# Mutating an antibody against a Thiobacillus nucleotidyltransferase

The target is a nucleotidyltransferase family protein from Thiobacillus sp.: MTPGPIVGILLAAGSGSRFGSDKLLHPLADGTPMGLAAARRLRPACDRVLAVVRPGSAVLAEQLAAAGFELVVSAAALQGMGHSLAAGVRAAPDAAGWLIALADMPFIAPASYGRVAAALREGGSIVVPEYRGRRGHPVGFARQWGEPLSALAGDEGARRIVTAFPGAVVRCDVDDPGIVRDVDRAADLMDRPPGTTPAPYP

The starting binder is an antibody Fv: VH: EVQLVESGGGLVQPGGSLRLSCAASGFTIRNYAIHWVRQAPGKGLEWVASIAAFLNVWYYADSVKGRFTISADTSKNTAYLQMNSLRAEDTAVYYCARFEYNEKNWPIPGASYWGQGTLVTVSS VL: DIQMTQSPSSLSASVGDRVTITCRASQSIYNNLAWYQQKPGKAPKLLIYSASNRASGVPSRFSGSRSGTDFTLTISSLQPEDFATYYCQQSGSFKATFGQGTKVEIK

Folding the sequences together gives this model.
């Protein structure tokens, strides 16, 4: 294992336009705001967690800071997920690897984050979790990917790197539907039919 | 069907130059890394260079760094290896290669697509 | 850089023999390892990816395994078409590093 920390990068700069309110502030069934819930589930797998927020997210930033999370405030994150991810990686350039997590995926089990982190610590290069044949989140990147990650721009996150370098990809089978379950609308927090569309890769 | 076809090999004197081409069909090279791998006569495989044009990144083996330049022309769906200051030890069959995705669009972390190779001979 | 040390450099075997080839990585690479078969005058052919998964169309007599940084390719019952040179390759970095190769010859 390359020396250095495994750093969680929580992408929390999204607007949640289809949700009808500030999505990441909306409470889950146990009362925990969505973004904070995702952050807390990520934390045990990582030596350090950075949450990337946009400049206008004062309430979210306060919640995360009060819970002890480091913040990266990035105006560039408004330009898309690629810029948001790049900002996070540039803030932790000495990491041995990064776990890239989405703040609107609050149902990923802590053990699933742990499986991805463990594969990175065992020398995995790009670690992609899978649930019943579907790719999910978080995605892990070893240190050698820092430069390409720091160069990301626009709306396409890490997917282009995974597509360009399939030889580096490690599949990580997990029995956790949470890795393919994002929240786009308030109804997604309640009972809903099987077959909810995951956040796909190519 | 995915295919890679190398061309541009031949006989060249030490110190000379050649440009190899890797013409791709059945996929868009913009979205994939393309790798050059060479094999000297009677020897093993040696990675030479890689390009991921979408990411604007290039990597070279130490043995060719400063002498070889990898590039891509996405409008022609072709990768190139410009070889300058050629030496006798550069004599090899040069392959280009790409990794594959399976039928469920999962990456296969092994190079499934190889060209036929093009021979470069560096000799006085 | 990650070095791949492959052994043996050659071996002689008869049809029906069990053949084992090993490859050691200089550092932890998890399962980012592939095995290739190459016959004279041909491009390499992918046999095994992710240390243990057979590529499409590869016969079940070929298998791969991992123990830490040690990787093994096994041919359970050698066939006439299996006389070839075999290479391991670490696939987890931009610099795709190959082992030196193992030539499997007819006894």
């Amino acid at each position: 294992m390359t020396p250095g920390p495994i750093v969680g990068i929580l992408l929390a700069a999204g607007s949640g336009s289809r949700f009808g309110s500030d999505k990441l502030l909306h409470p889950l069934a146990d009362g925990t705001p969505m973004g904070l819930a995702a952050a807390r589930r990520l934390r045990p797998a990582c030596d350090r967690v950075l949450a990337v927020v946009r400049p206008g997210s004062a309430v979210l930033a306060e919640q995360l800071a009060a819970a002890g999370f480091e913040l990266v405030v990035s105006a560039a994150a408004l330009q898309g997920m690629g810029h948001s991810l790049a900002a996070g990686v540039r803030a932790a350039p000495d990491a041995a690897g990064w776990l890239i997590a989405l703040a609107d995926m609050p149902f990923i089990a802590p053990a699933s984050y742990g499986r991805v982190a463990a594969a990175l610590r065992e020398g995995g290069s790009i670690v992609v979790p899978e649930y019943r044949g579907r790719r999910g989140h978080p995605v892990g990147f070893a240190r050698q990917w820092g430069e390409p990650l720091s160069a990301l721009a626009g709306d396409e996150g890490a997917r282009r790197i995974v597509t360009a370098f399939p030889g580096a990809v490690v599949r990580c089978d997990v029995d956790d539907p949470g890795i393919v379950r994002d929240v786009d609308r308030a109804a997604d927090l309640m009972d809903r039919p099987p077959g909810t569309t995951p956040a796909p890769y190519p | 069907e995915v295919q890679l076809v190398e061309s541009g090999g031949g006989l060249v004197q030490p110190g000379g130059s050649l440009r190899l081409s890797c013409a791709a069909s059945g996929f868009t090279i913009r979205n994939y890394a393309i790798h050059w791998v060479r094999q000297a006569p009677g020897k093993g495989l040696e990675w030479v260079a890689s390009i991921a044009a979408f990411l604007n990144v290039w990597y070279y083996a130490d043995s060719v760094k400063g002498r070889f330049t990898i590039s891509a022309d996405t409008s022609k769906n072709t990768a190139y290896l410009q070889m300058n200051s050629l030496r006798a030890e550069d004599t090899a069959v040069y392959y280009c290669a790409r990794f594959e995705y399976n039928e469920k669009n999962w990456p296969i972390p092994g190079a499934s697509y190889w060209g036929q190779g093009t021979l470069v001979t560096v000799s006085s | 850089d990650i070095q791949m040390t492959q052994s043996p450099s050659s071996l002689s075997a008869s049809v029906g023999d069990r053949v084992t080839i090993t490859c050691r990585a200089s550092q932890s690479i998890y399962n980012n390892l592939a095995w290739y078969q190459q016959k004279p005058g041909k491009a390499p052919k992918l046999l095994i990816y992710s240390a243990s998964n057979r590529a499409s169309g590869v016969p079940s007599r070929f298998s791969g395994s991992r123990s830490g940084t040690d990787f093994t390719l096994t041919i359970s019952s050698l066939q006439p078409e299996d006389f070839a040179t075999y290479y391991c390759q670490q696939s987890g970095s931009f610099k795709a590093t190959f082992g030196q190769g193992t030539k499997v010859e007819i006894k």

The target site combines helical residues, including Glu122, Gln144, Trp145, Pro148, Arg160 and Ala164, with the Val169–Arg171 strand and nearby loops. Antibody numbering is sequential along each chain.

Every structure and outcome here is computed, and none is measured. Each trial mutates the baseline, the best design so far. The starting antibody has no reliably modelled pose.

## Trial 1

What happens to binding with light-chain p.Phe94Ser? It likely goes down. This CDR-L3 mutation trades an aromatic ring for a small polar group, but neither version docks convincingly, so contacts cannot explain the drop.

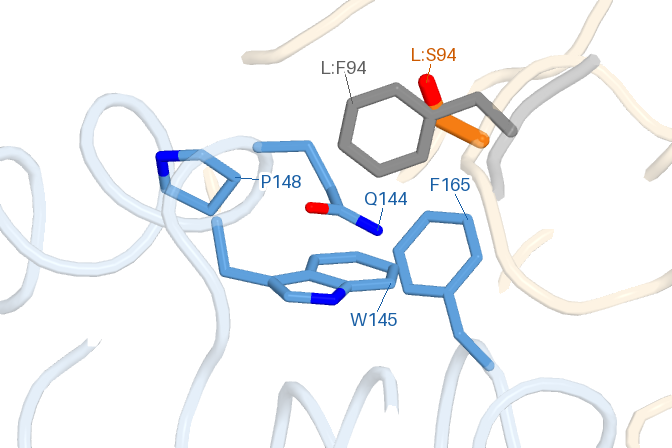
Light-chain p.Phe94Ser with target Gln144, Trp145, Pro148 and Phe165, showing the old side chain in gray, the new in orange and the target in blue. Here and below, any dashes link polar atoms that lie close in one sampled model; the discussion ignores those that don't recur across predictions.

## Trial 2

Can light-chain p.Ser28Tyr out-bind the baseline? No, it is predicted to fall short. With a bulky ring in CDR-L1 the pose remains uncertain, leaving the cause unclear.

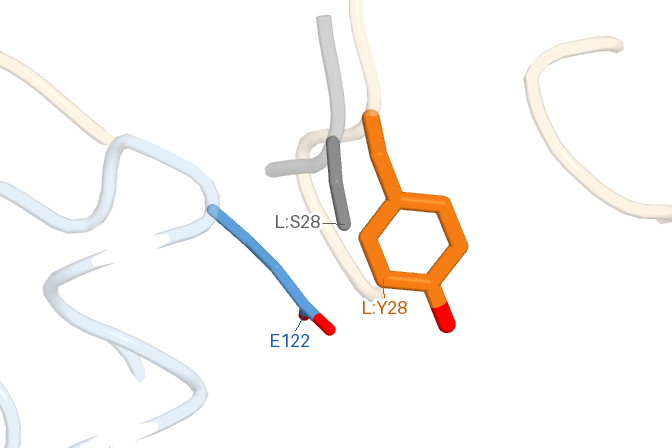
Light-chain p.Ser28Tyr with target Glu122, the old binder overlaid on the new pose.

## Trial 3

Is the antibody a worse binder after light-chain p.Gly92Ser? No, it is predicted to bind far better, and becomes the baseline. A credible pose emerges, with hydrogen bonds from the Ser92 backbone to target Ser125 and Gln144. Glycine has those backbone groups too, so serine may help by restraining CDR-L3.

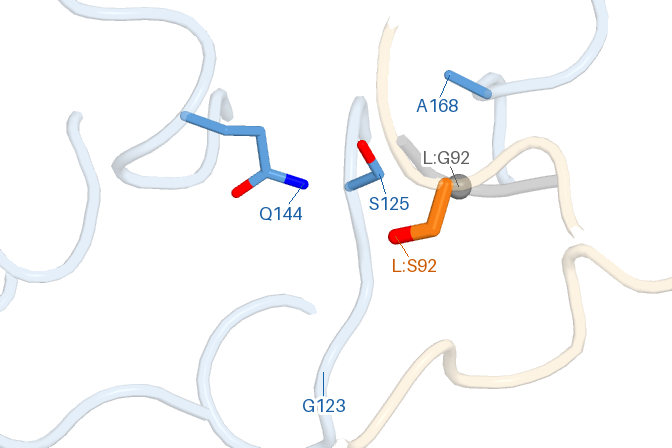
Light-chain p.Gly92Ser with target Gly123, Ser125, Gln144 and Ala168.

## Trial 4

Would ordering heavy-chain p.Ala52Leu give us a better binder? Yes, by prediction, and we keep it. In CDR-H2, alanine touches target Ala164, while leucine also reaches Phe165, plausibly burying more nonpolar surface.

The pose shifts as well. Heavy-chain Asn31 gains a hydrogen bond to target Arg160, Ala33 meets Phe165, and Leu55 moves from Arg160 to Pro148. Heavy-chain Tyr59 and Phe99 lose their packing against target Phe165 and Pro166, respectively.

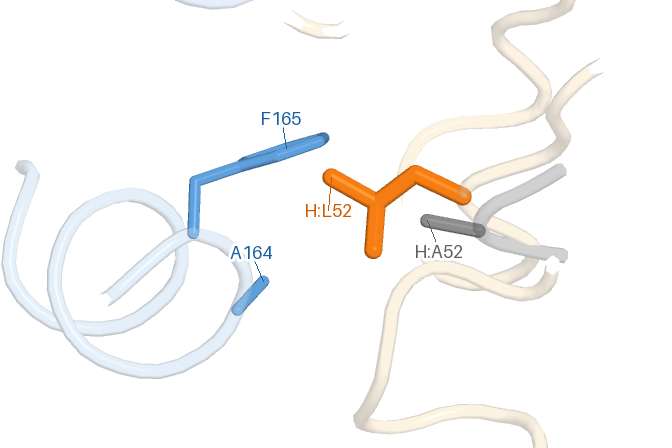
Heavy-chain p.Ala52Leu with target Ala164 and Phe165, the old binder overlaid on the new pose.

## Trial 5

Is light-chain p.Asn32Asp a gain, a loss or neutral? A predicted loss. In CDR-L1, Asn32 hydrogen-bonds to the backbone of target Gly167 and Val169 and rests against Gly167 and Ala168. Aspartate only grazes Arg143, in a different pose. Its charged side chain cannot donate hydrogen bonds as the amide can, which probably matters here.

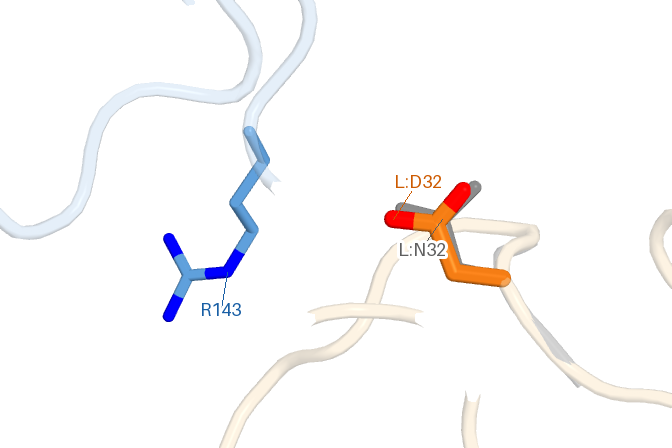
Light-chain p.Asn32Asp with target Arg143, the old binder overlaid on the new pose.

## Trial 6

What does heavy-chain p.Phe99Tyr do to binding? It likely goes down sharply. Phe99, in CDR-H3, only brushes target Pro166, yet with tyrosine the pose becomes unreliable. So faint a contact explains little; perhaps the added hydroxyl disturbs the antibody's own packing.

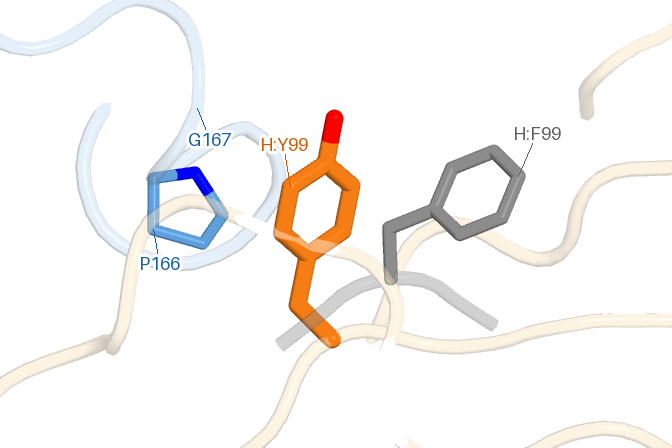
Heavy-chain p.Phe99Tyr with target Pro166 and Gly167.

## Trial 7

Can heavy-chain p.Leu52Asn and p.Phe99Met, with light-chain p.Asn31Arg and p.Ser91Lys, out-bind the baseline? No, they are predicted to fall far short, and no dependable pose remains.

Heavy-chain Phe99 and light-chain Asn31 have only faint contacts to lose. However, asparagine replaces the leucine covering target Ala164 and Phe165, and a long, charged lysine replaces the CDR-L3 serine bonded to the Gly167 backbone. Either could hurt, but this trial cannot assign blame.

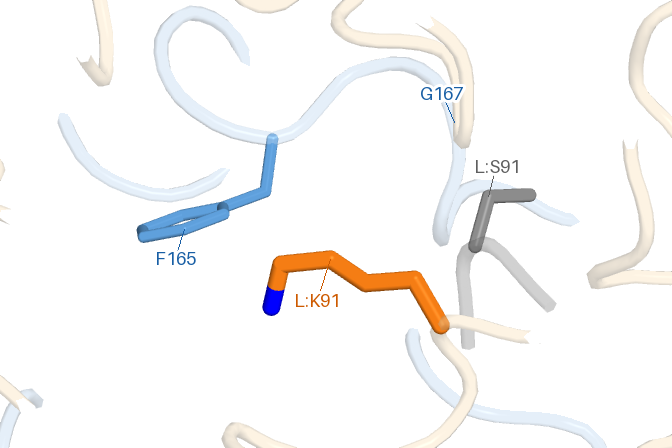
Light-chain p.Ser91Lys with target Phe165 and Gly167, the variant overlaid on the earlier pose.

## Trial 8

Does heavy-chain p.Phe54Tyr make a worse binder? Yes, far worse in the model. Phe54, in CDR-H2, lies against target Arg160, while the tyrosine variant finds no convincing pose. The longer side chain may not fit, though the contacts do not establish this.

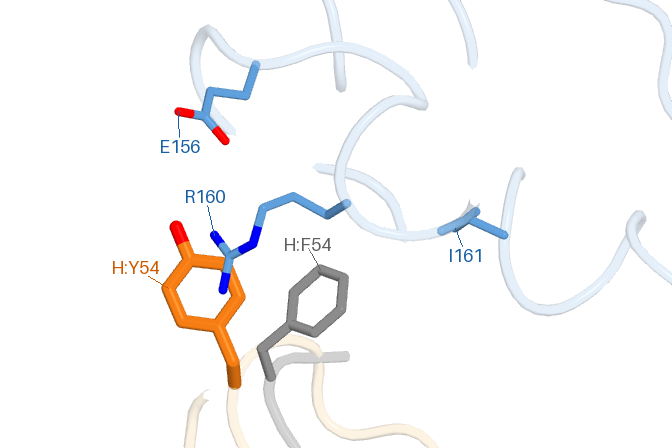
Heavy-chain p.Phe54Tyr with target Glu156, Arg160 and Ile161, the variant overlaid on the earlier pose.

## Trial 9

Would ordering heavy-chain p.Arg30Lys, p.Leu52Phe, p.Tyr59Leu and p.Phe99Val improve our binder? No, we should expect a far worse one.

Lys30 keeps a positive charge near target Arg160, and Phe52 contacts Arg160 and Ala164 but leaves Phe165. Leu59 gives up tyrosine's hydrogen bond to Glu147 for packing against Pro148 and Phe165, while Val99 settles against Pro166. Heavy-chain Asn31, Ala33 and Leu55 lose the contacts gained in trial 4. New packing apparently fails to compensate, though no single mutation can be blamed.

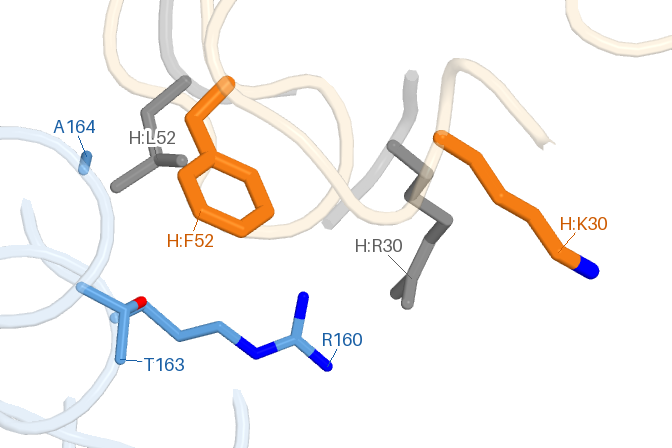
Heavy-chain p.Leu52Phe and p.Arg30Lys with target Arg160, Thr163 and Ala164, the old binder overlaid on the new pose.

## Trial 10

Do heavy-chain p.Arg30Ser, p.Phe54Asn, p.Leu55His and p.Tyr101Ile add up to a gain, a loss or neither? A large predicted loss.

Ser30 removes a like charge near target Arg160, but Asn54 loses the packing against that arginine, and Ile101 loses tyrosine's contact with Gly167. Leu55 occupies a nonpolar patch of target Pro148, Ala151, Leu152 and Ile161; histidine instead hydrogen-bonds to Glu156 and touches Arg160. The pose shifts, drawing heavy-chain Ala33 and Leu52 off Phe165. Lost hydrophobic burial is a plausible cause, but the mutations cannot be separated.

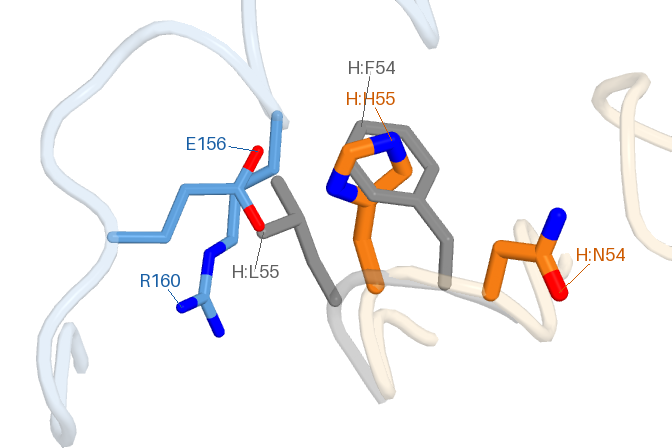
Heavy-chain p.Leu55His and p.Phe54Asn with target Glu156 and Arg160, the old binder overlaid on the new pose.

## Trial 11

How does binding respond to light-chain p.Phe94Pro? It likely goes up, giving a new baseline. Proline keeps phenylalanine's contacts with target Trp145 and Phe165 and adds Gln144. Both residues offer a nonpolar ring, unlike the serine in trial 1, and proline may also stiffen CDR-L3.

Meanwhile, heavy-chain Val57 gains contact with target Glu147, Tyr59 loses its hydrogen bond there, and Leu52 slips off Ala164.

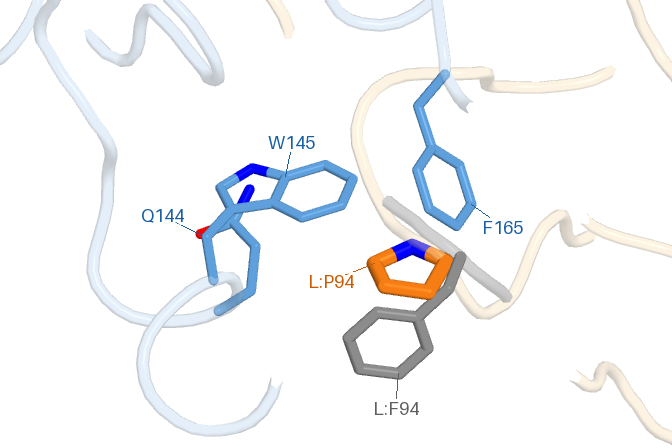
Light-chain p.Phe94Pro with target Gln144, Trp145 and Phe165.

## Trial 12

Can heavy-chain p.Ala33Val, p.Glu103Asp and p.Trp106Glu, with light-chain p.Tyr30Ile, out-bind the baseline? Yes, they are predicted to, and all are carried forward.

Val33, in CDR-H1, extends alanine's contact with target Phe165 to Ala164, which heavy-chain Leu52 also regains. In CDR-H3, Asp103 forms a salt bridge with Arg171, which glutamate only skims, while Glu106 largely gives up tryptophan's packing against Arg135. Light-chain Ile30 retains target Glu122, Gly123 and Val170 but loses Gly124. The salt bridge and fuller packing may both help, but the credit belongs to the group.

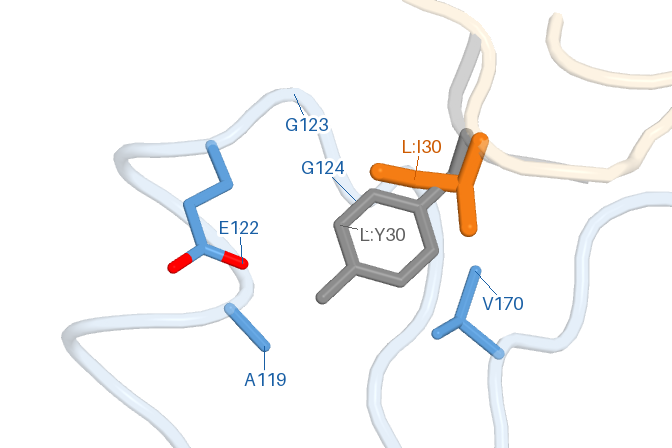
Light-chain p.Tyr30Ile with target Ala119, Glu122, Gly123, Gly124 and Val170.

## Trial 13

Is the antibody a worse binder after heavy-chain p.Phe54Thr? No, it is predicted to bind about the same, so the baseline stays. Threonine exchanges packing against target Arg160 for a hydrogen bond to it, while heavy-chain Leu55 and Val57 lose Pro148 and Glu147, respectively. These changes seem to balance, suggesting that a ring is optional here and that trial 8 reflects fit more than polarity.

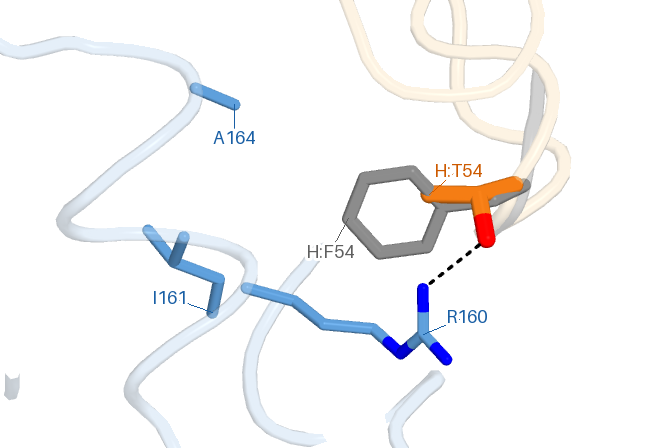
Heavy-chain p.Phe54Thr with target Arg160, Ile161 and Ala164.

## Trial 14

Would ordering light-chain p.Ser91Tyr buy us a better binder? No, a far worse one is expected. Tyrosine still touches target Gly167, but loses serine's hydrogen bond to that residue's backbone and the backbone-to-backbone bond with Ala168.

Heavy-chain Phe54 and Tyr59 gain packing, but Asn31 loses its bond to target Arg160, and Val33 and Leu52 leave Ala164. The ring is probably too bulky for such a close approach.

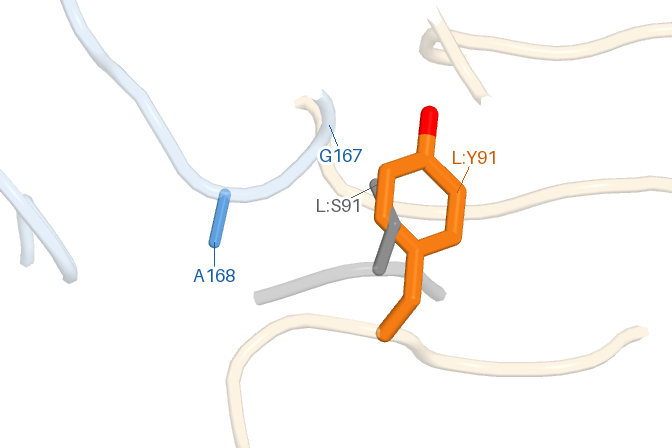
Light-chain p.Ser91Tyr with target Gly167 and Ala168.

## What does this target want?

The best design comes from trial 12, with a confidently modelled interface and far better predicted binding than the start. It carries heavy-chain p.Ala33Val, p.Ala52Leu, p.Glu103Asp and p.Trp106Glu, and light-chain p.Tyr30Ile, p.Gly92Ser and p.Phe94Pro.

Its sequence is: VH: EVQLVESGGGLVQPGGSLRLSCAASGFTIRNYVIHWVRQAPGKGLEWVASILAFLNVWYYADSVKGRFTISADTSKNTAYLQMNSLRAEDTAVYYCARFEYNDKNEPIPGASYWGQGTLVTVSS VL: DIQMTQSPSSLSASVGDRVTITCRASQSIINNLAWYQQKPGKAPKLLIYSASNRASGVPSRFSGSRSGTDFTLTISSLQPEDFATYYCQQSSSPKATFGQGTKVEIK

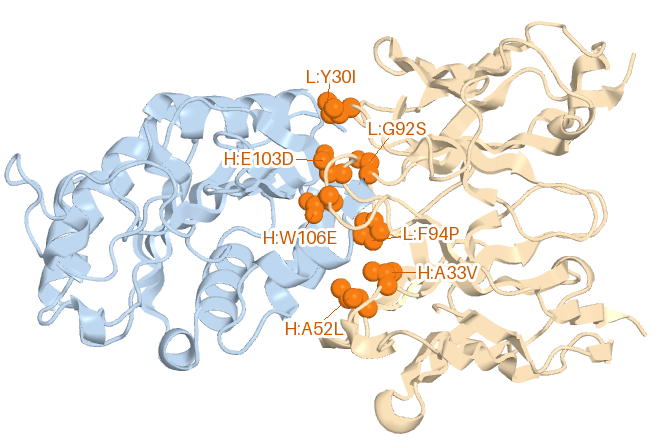
The final complex, with the target in pale blue, the binder in pale orange and side chains that differ from the start as orange spheres.

The predictions favor compact polar residues against the target's Gly167–Val169 backbone, supplied by light-chain Asn32 and Ser91. Nearby, they favor light-chain Ser92 over glycine, its backbone bonding to target Ser125 and Gln144.

They also favor moderately sized nonpolar side chains: light-chain Pro94 against target Trp145 and Phe165, and heavy-chain Leu52 against Ala164. Support is less direct for heavy-chain Val33 beside it, heavy-chain Leu55 in the Pro148–Ile161 patch, light-chain Ile30 at target Val170, and heavy-chain Asp103 opposite Arg171, since these positions change only in groups. Target Arg160 takes a hydrogen bond from heavy-chain Asn31 and accepts either phenylalanine or threonine at heavy-chain 54.

The predictions argue against aspartate at light-chain 32, and against tyrosine at light-chain 91 or heavy-chain 54 and 99, where even one added hydroxyl can unsettle the modelled pose.